Interviewer: A loop leucine, ringed by hydrophobic antibody side chains, marks this site on a DUF5329 domain-containing protein from Vibrio.

The target is: MVKRTLFLCGLMVSQLLLLNHALASPQQEIDHLLTFVESTQCKYERNGTMHNGPEAAAHIKKKADYYADDIESAEDFIAYSATKSMLSGRHYQVHCEGKASVSSEVWLKSELDDFRSR

The starting Fv is: VH: QVQLQQSGPRLVRPSQTLSLTCAISGDSINSRGIVWSWIRQSPSRGLEWLGRTFYIDRWRNDYAVSVKSRITVNPDTSRNQFTLQLNSVTPEDTALYYCAREKVIDNDDFGYFDYWGQGTLVTVSS VL: QSALTQPASVSGSPGQSITISCTGTSSKKLRLNLGSWYQQHPDKAPKVLLYEVSKRHSGVSSRFSGSKSGNTASLTISGLQAEDQADYHCSSWDDSRGWVFGGGTKLTVL

Backbone model:
């Protein structure tokens, strides 16, 4: 009796915690990614040119506006706005001091995963 | 101040190669954020984009599907010019041919044609 | 069979406003948000008026404005003047075709 009651209470608390785990909307996730880019100290490479965080974020937001009709998720936002040049097909690169370069796509997917785990 | 000066023959026989040259002044052919295009105009088809060349880490080309098997656009950095070659022409290739500078938006995406050559009327006939 | 459809002609009187439409297919491959407008006088090369739907090229009068709703881009010319009599072409990128142009619209100023 007591063990079953504690077990059921533990399940109810677990289910309540899962129910209280707020699901971020796509727009909340996109806004987070834009803030993350804007605040970076890394250099954002686009077609061989280096950009700071604010410049990169402004450009990504502008591309998102171009493709707004196609963007329904944070994954879409990354794919359409922050993955590659539509002119050259070159993938954007991120250069952080003391680290190997990574693609913008990988960098932002990693941040999105971290954001969703919080 | 950017000027595009076209040259080349105005009469071409069927099955031959149409060759046109676009000389650039007031800009460099390898300027970043700039793409060099050929566009033609005819009464039946209106304005028709043919292809382009541009430099990002290497020279690249894009060609319209309708002419992709017959077209070559080549840069010539030493003369600051680019060329159109269209092989195996027919009377349907008779048109007014333009070269144009395509300015790329934010050096990354598709843009618009801000400077055009004077046009070359090319007739394909026997 | 252009991917961009324009009326063949429009007309207006000096001082009036006119609008020229450019309707694309519903295809997601047609990048109408990157669309541009060109003015072409007889025997002259086209000259860019607008890019990115509504941005005026340097030196273009504020009488020229652009907008987009759904699959239709629009060029509006206010305060119509005799020198506005020309052909007008819209253009957009199509992922499968490259650059595409509308068939053109002849504007007559009466």
């Amino acid at each position: 009796m007591v063990k079953r009651t504690l077990f059921l209470c533990g399940l109810m608390v677990s289910q309540l915690l899962l129910l209280n785990h707020a699901l971020a909307s796509p727009q909340q996730e996109i806004d987070h990614l834009l803030t993350f880019v804007e605040s970076t100290q890394c250099k954002y490479e686009r077609n061989g040119t280096m950009h700071n965080g604010p410049e990169a974020a402004a450009h990504i937001k502008k591309k998102a506006d171009y493709y707004a009709d196609d963007i329904e998720s944070a994954e879409d936002f990354i794919a359409y706005s922050a993955t590659k040049s539509m002119l050259s097909g070159r993938h954007y690169q991120v250069h952080c001091e003391g680290k190997a370069s990574v693609s913008s796509e990988v960098w932002l997917k990693s941040e999105l995963d971290d954001f969703r785990s919080r | 101040q950017v000027q595009l000066q076209q040259s080349g023959p105005r009469l071409v026989r069927p099955s031959q190669t149409l060759s046109l040259t676009c000389a650039i002044s007031g800009d460099s052919i390898n300027s970043r954020g700039i793409v060099w295009s050929w566009i033609r105009q005819s009464p039946s088809r209106g304005l028709e984009w043919l292809g382009r060349t541009f430099y990002i880490d290497r020279w690249r080309n894009d060609y319209a599907v309708s002419v992709k098997s017959r077209i070559t656009v080549n840069p010539d950095t030493s003369r600051n010019q680019f060329t159109l070659q269209l092989n195996s022409v027919t009377p349907e290739d008779t048109a007014l041919y333009y070269c144009a500078r395509e300015k790329v938006i934010d050096n990354d995406d598709f843009g618009y044609f801000d400077y055009w050559g004077q046009g070359t009327l090319v007739t394909v006939s026997s | 069979q252009s991917a961009l459809t324009q009326p063949a002609s429009v007309s207006g009187s000096p001082g009036q406003s006119i609008t020229i439409s450019c309707t694309g297919t519903s295809s997601k491959k047609l990048r109408l948000n990157l669309g541009s407008w060109y003015q072409q006088h007889p025997d002259k090369a086209p000259k860019v008026l607008l890019y990115e739907v509504s941005k005026r090229h340097s030196g273009v009068s504020s009488r020229f404005s652009g907008s987009k709703s759904g699959n239709t881009a629009s060029l509006t010319i206010s305060g119509l003047q005799a020198e506005d009599q020309a052909d007008y072409h819209c253009s957009s990128w199509d992922d499968s075709r490259g650059w595409v142009f509308g068939g053109g619209t002849k504007l007559t100023v009466l």

How do they meet?

Designer: All structures and binding effects here are computed from modelled interfaces, with nothing measured. Numbering is sequential along each chain, and binder residues carry VH or VL. The leucine, target L87, lies against VH V35, F54, I56 and V104. CDR-H3 reaches between the target's loops and a helix, while VL covers target Y66.

Interviewer: What is the expected binding outcome of VH D109→M?

Designer: Probably greatly diminished binding. This CDR-H3 aspartate rests against target M86. With methionine, the complex cannot be placed reliably, so no contacts explain the drop.

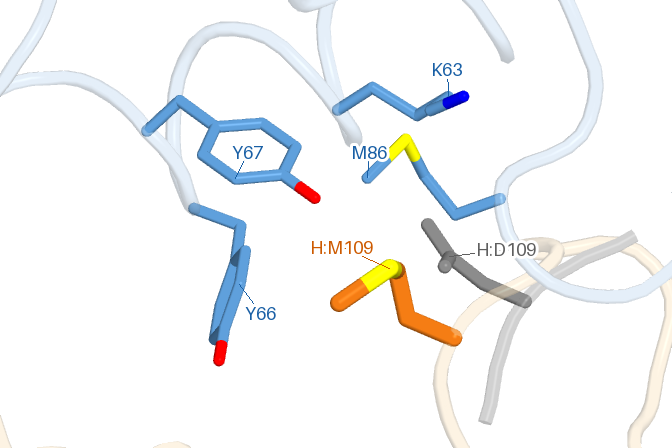
VH D109→M, with the old side chain gray, the new one orange, and target K63, Y66, Y67 and M86 blue. In every panel, a dashed line is a polar contact in that particular model; the discussion ignores those that don't recur across predictions.

Interviewer: Is the variant with VH D109→F and VL N33→G a poorer binder than the current lead?

Designer: Yes, it is predicted to be poorer. The phenylalanine lies against target K62, K63 and Y66, but glycine in CDR-L1 gives up packing and a hydrogen bond to the Y66 backbone. The binder shifts, and VH D57 loses its salt bridge to target R90. Either change could be responsible.

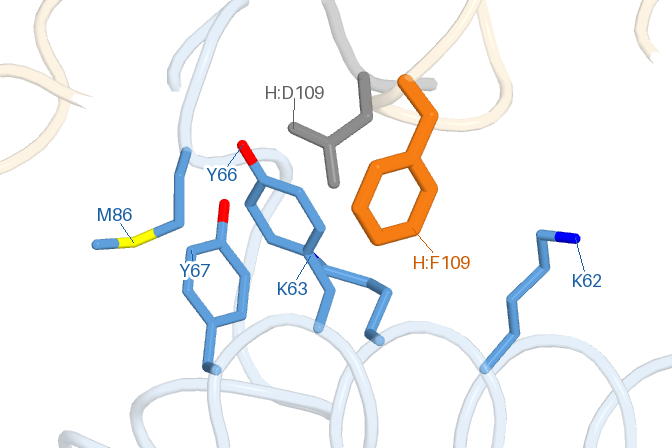
VH D109→F beside target K62, K63, Y66, Y67 and M86.

Interviewer: Characterise the binding outcome of VH D108→Y with VL N33→F.

Designer: Severely impaired binding is predicted. The aspartate hydrogen-bonds to target H59, S85 and Y92 and pairs with K63, while the asparagine holds target Y66. Bulky rings may not fit these polar positions, though no dependable structure emerges.

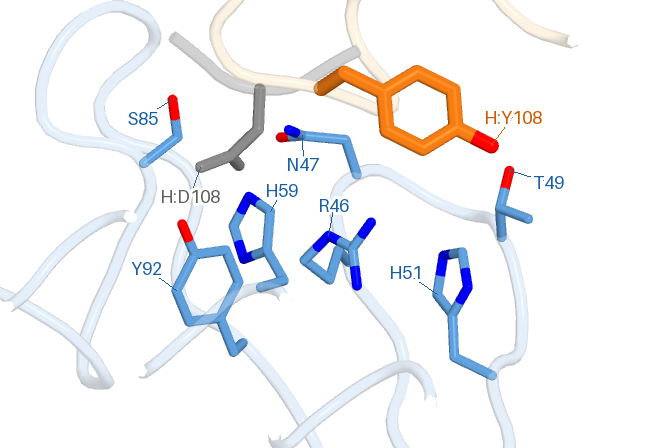
VH D108→Y among target R46, H59, S85 and Y92.

Interviewer: What is expected of VH I56→A, D106→N and F110→P together?

Designer: Probably diminished binding, in a different pose. In CDR-H2, alanine touches target M86 where isoleucine covers N47, L87 and S88. VH position 106 loses its salt bridge to target K62, and the proline makes no lasting contact.

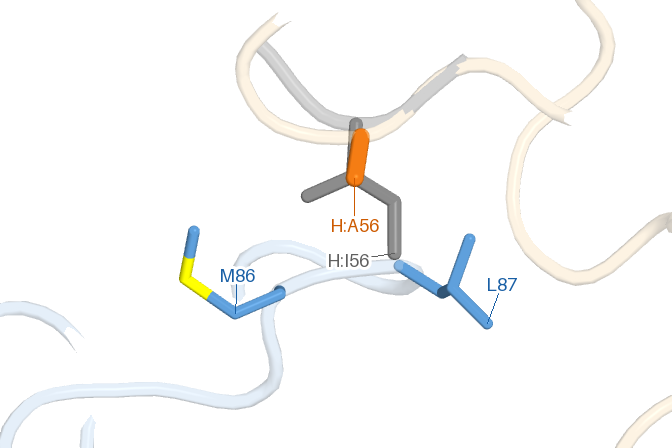
VH I56→A near target M86 and L87, with the old binder laid onto the new pose.

Interviewer: Does VH I105→D with D106→Q make a poorer binder?

Designer: No, a roughly equivalent one is predicted. VH position 105 only grazes the target to begin with. Glutamine gives up the salt bridge to target K62, and as the binder shifts, target H59 trades VH D108 for the VH N107 backbone. That salt bridge seems dispensable here. The starting design remains the current lead.

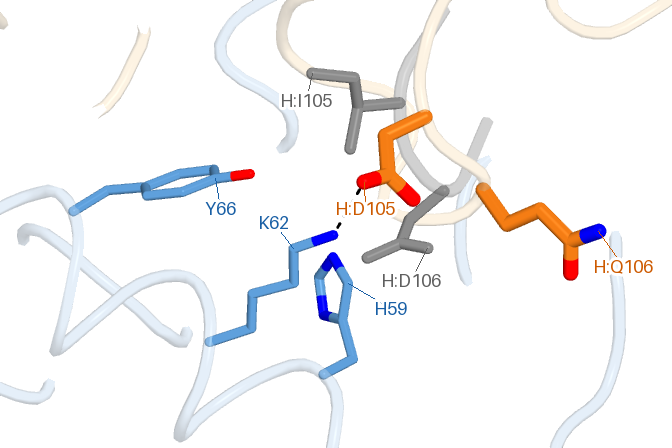
VH I105→D and D106→Q beside target H59, K62 and Y66.

Interviewer: Characterise the outcome of VH F110→P alone.

Designer: Improved binding is predicted, and this becomes the current lead. Proline keeps the contact with target M86 while its neighbours rearrange. VH D109 leaves M86 to hydrogen-bond with target H59 and Y66, and VH D108 moves a hydrogen bond from target H59 to N47. Proline restricts the backbone, which may favor a useful CDR-H3 shape.

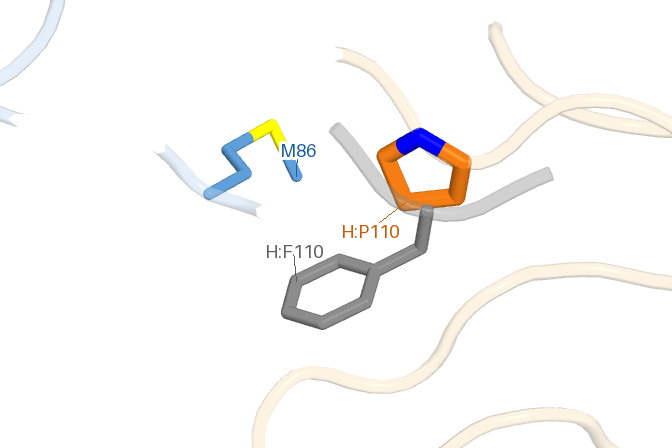
VH F110→P beside target M86.

Interviewer: What is the expected outcome of VH D108→Y by itself?

Designer: Probably diminished binding. The hydrogen bonds to target N47, S85 and Y92 disappear, and tyrosine lies against K62 and K63 in a different pose. This suggests the pocket suits a small, charged hydrogen-bond acceptor.

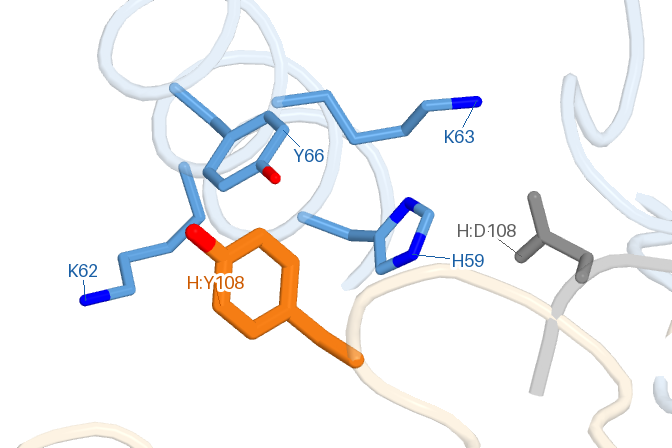
VH D108→Y near target H59, K62, K63 and Y66, with the old binder laid onto the new pose.

Interviewer: Is the variant with VH I56→H and VL L34→V a poorer binder?

Designer: Yes, far poorer in the prediction. Histidine keeps isoleucine's partners and adds a hydrogen bond to target N47. The shorter valine keeps target Y66 but loses M86. Elsewhere, VH R32 and D106 lose hydrogen bonds while VH D108 gains others, so the contacts do not readily explain so large a drop.

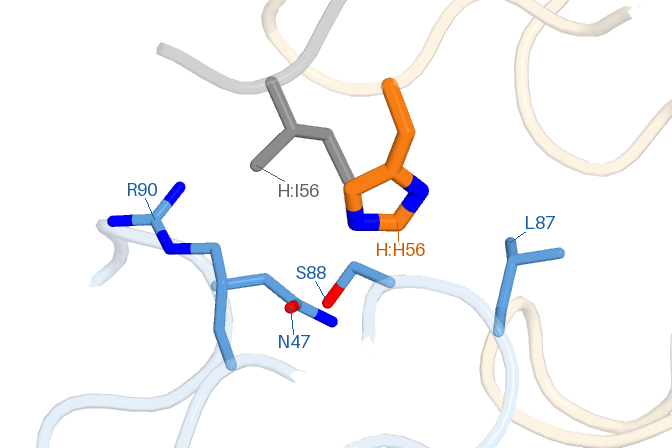
VH I56→H among target N47, L87, S88 and R90.

Interviewer: Characterise the outcome of VH I56→D with N107→S.

Designer: Modelled binding improves, and both changes enter the current lead. Aspartate gives up target L87 but hydrogen-bonds to S88 and forms a salt bridge with R90. Serine keeps the backbone hydrogen bond to target N47, and VH D109 gains a salt bridge with target K62. Neither change can take the credit alone.

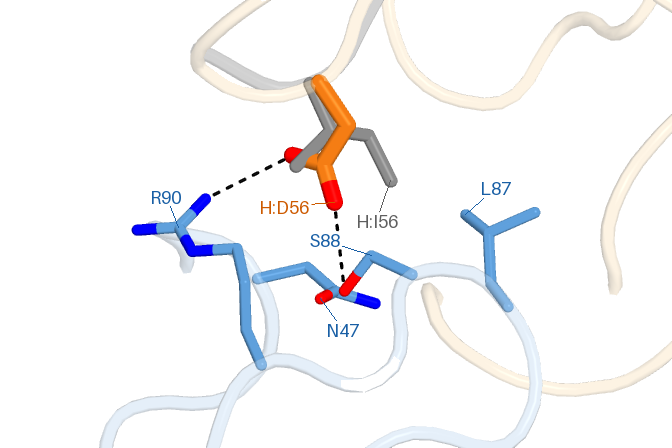
VH I56→D among target N47, L87, S88 and R90.

Interviewer: What is expected of VH D56→S with S107→N?

Designer: Probably much weaker binding. Serine touches target M86 instead of bonding to S88 and R90, and the backbone at VH position 107 switches from target N47 to H59. The binder shifts, and VH R32 and R60 lose hydrogen bonds to the target's loops, which may contribute.

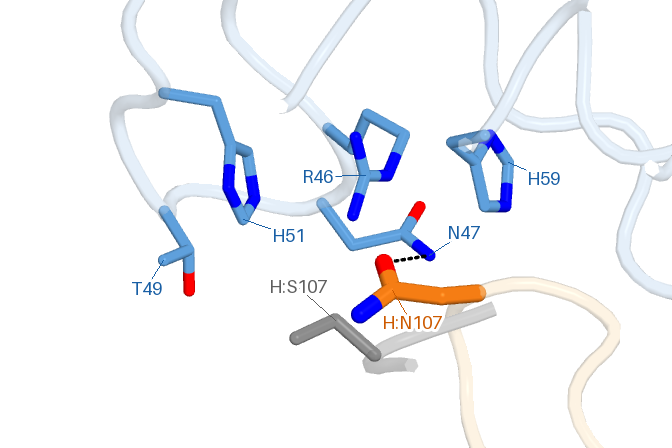
VH S107→N near target R46, N47 and H59.

Interviewer: Does VH S107→N with D109→R make a poorer binder?

Designer: Yes, a far poorer one is predicted. Asparagine keeps the backbone bond to target N47. Arginine rests on target Y66 and M86, without aspartate's hydrogen bonds or its K62 salt bridge. A positive charge plausibly sits badly near target K62 and K63, though its effect is not isolated.

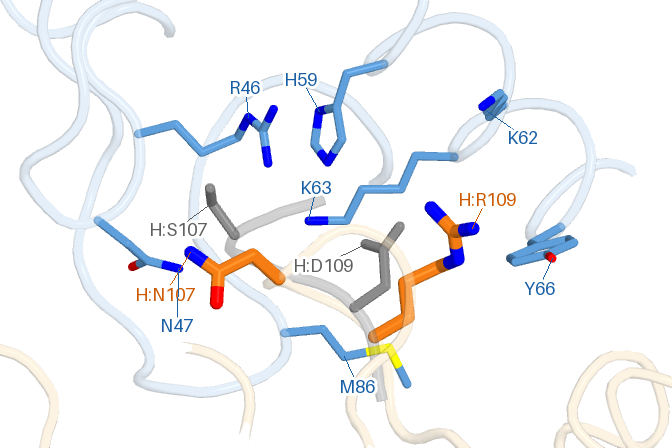
VH S107→N and D109→R near target N47, H59, K62, K63, Y66 and M86.

Interviewer: Characterise the outcome of VL D95→Y.

Designer: Predicted binding is severely impaired. This CDR-L3 aspartate only brushes target Y67, and the variant has no reliable pose, so the contacts leave the loss unexplained.

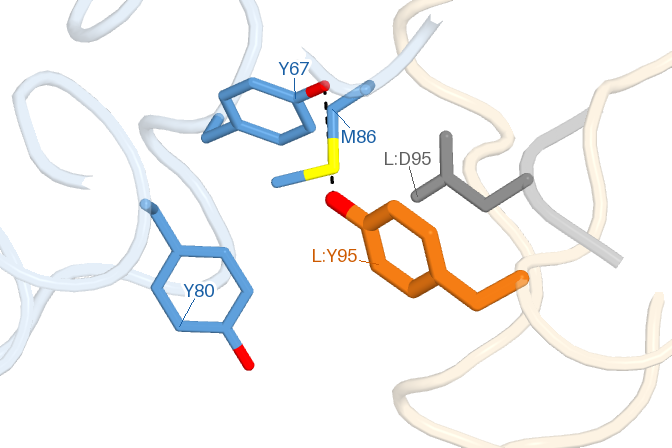
VL D95→Y near target Y67, Y80 and M86.

Interviewer: What is the expected outcome of VH N30→T, D56→I and D109→M?

Designer: Probably improved binding, and all three pass into the current lead. VH position 30 in CDR-H1 has no stable contact either way. Isoleucine regains target L87 at the cost of bonds to S88 and R90. Methionine trades polar bonds for packing against target H59, K62, K63 and M86, and VL D95 gains a hydrogen bond to target Y67. The credit cannot be divided. Since methionine fares badly in the starting design, it may depend on neighbours such as VH S107 and P110.

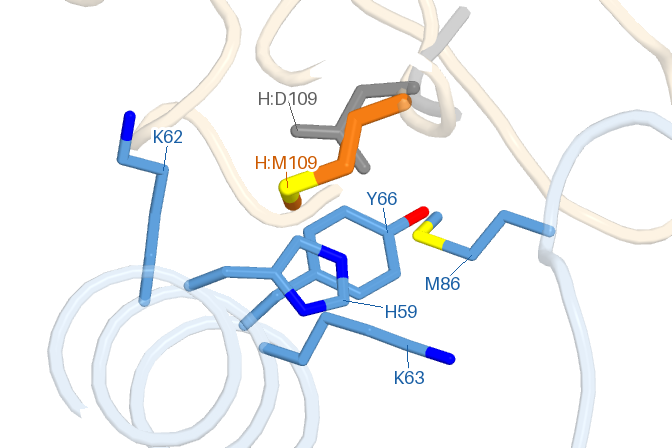
VH D109→M among target H59, K62, K63, Y66 and M86.

Interviewer: Is the VH I105→Y variant a poorer binder than the current lead?

Designer: Yes, it is predicted to be poorer. Both side chains only skim the target helix. However, VH R32 loses its hydrogen bond to target N47, and VH M109 moves from target H59 to Y66, so the ring may act indirectly.

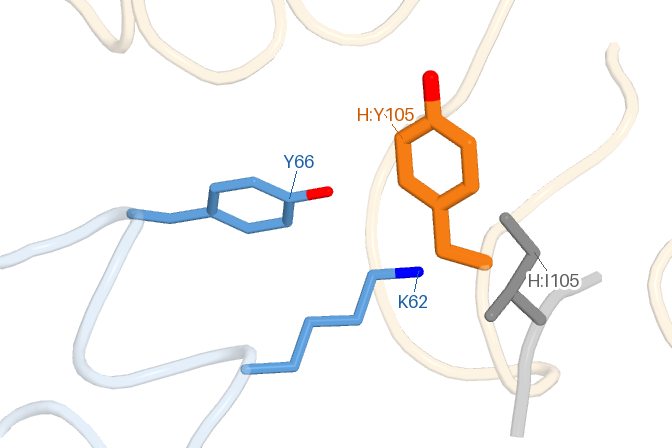
VH I105→Y beside target K62 and Y66.

Interviewer: Characterise the outcome of VH D108→Y with VL R31→F and D95→F.

Designer: Greatly impaired binding is predicted, with no trustworthy pose. The changes remove the aspartate bonded to target H59, S85 and Y92, the arginine paired with target D70, and the aspartate bonded to target Y67. Aromatic rings probably cannot replace that polar network.

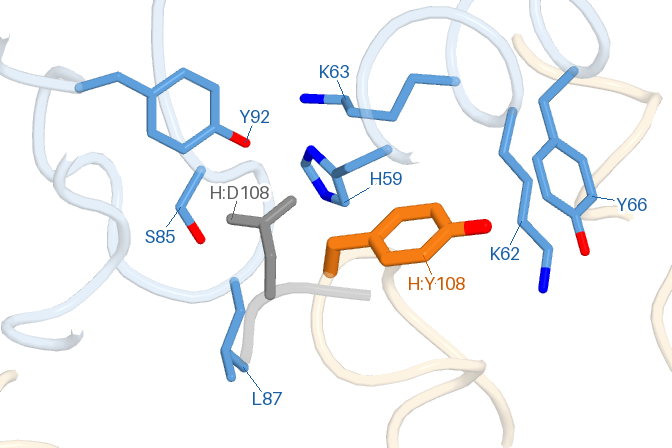
VH D108→Y near target H59, K63, S85, L87 and Y92.

Interviewer: Which design comes out best overall?

Designer: The one carrying VH N30→T, N107→S, D109→M and F110→P. It has a confidently modelled interface and is predicted to bind far better than the start.

Its sequence is: VH: QVQLQQSGPRLVRPSQTLSLTCAISGDSITSRGIVWSWIRQSPSRGLEWLGRTFYIDRWRNDYAVSVKSRITVNPDTSRNQFTLQLNSVTPEDTALYYCAREKVIDSDMPGYFDYWGQGTLVTVSS VL: QSALTQPASVSGSPGQSITISCTGTSSKKLRLNLGSWYQQHPDKAPKVLLYEVSKRHSGVSSRFSGSKSGNTASLTISGLQAEDQADYHCSSWDDSRGWVFGGGTKLTVL

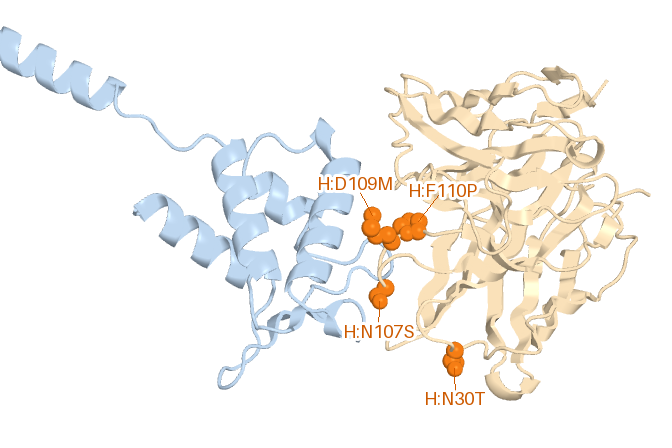
The whole final complex, with the target pale blue, the binder pale orange, and side chains that differ from the start as orange spheres.

Interviewer: What does this target want from a binder?

Designer: The predictions favor aspartate at VH 108, bonded to target H59, S85 and Y92, and a hydrophobic collar around target L87 from VH V35, F54, I56 and V104. Aspartate also serves at VH 56, reaching target R90, at least alongside VH S107. In CDR-H3 they favor proline at VH 110, with serine at 107 and methionine at 109 supported only in combination. On the helix, the favored design sets VL R31 against target D70, VL N33 and L34 against target Y66, and VL D95 against target Y67.

They disfavor tyrosine at VH 105, VH 108 and VL 95 and, less certainly, arginine at VH 109. Even a position with little contact can be costly to change, and a side chain that fares badly in one version of a loop may suit another.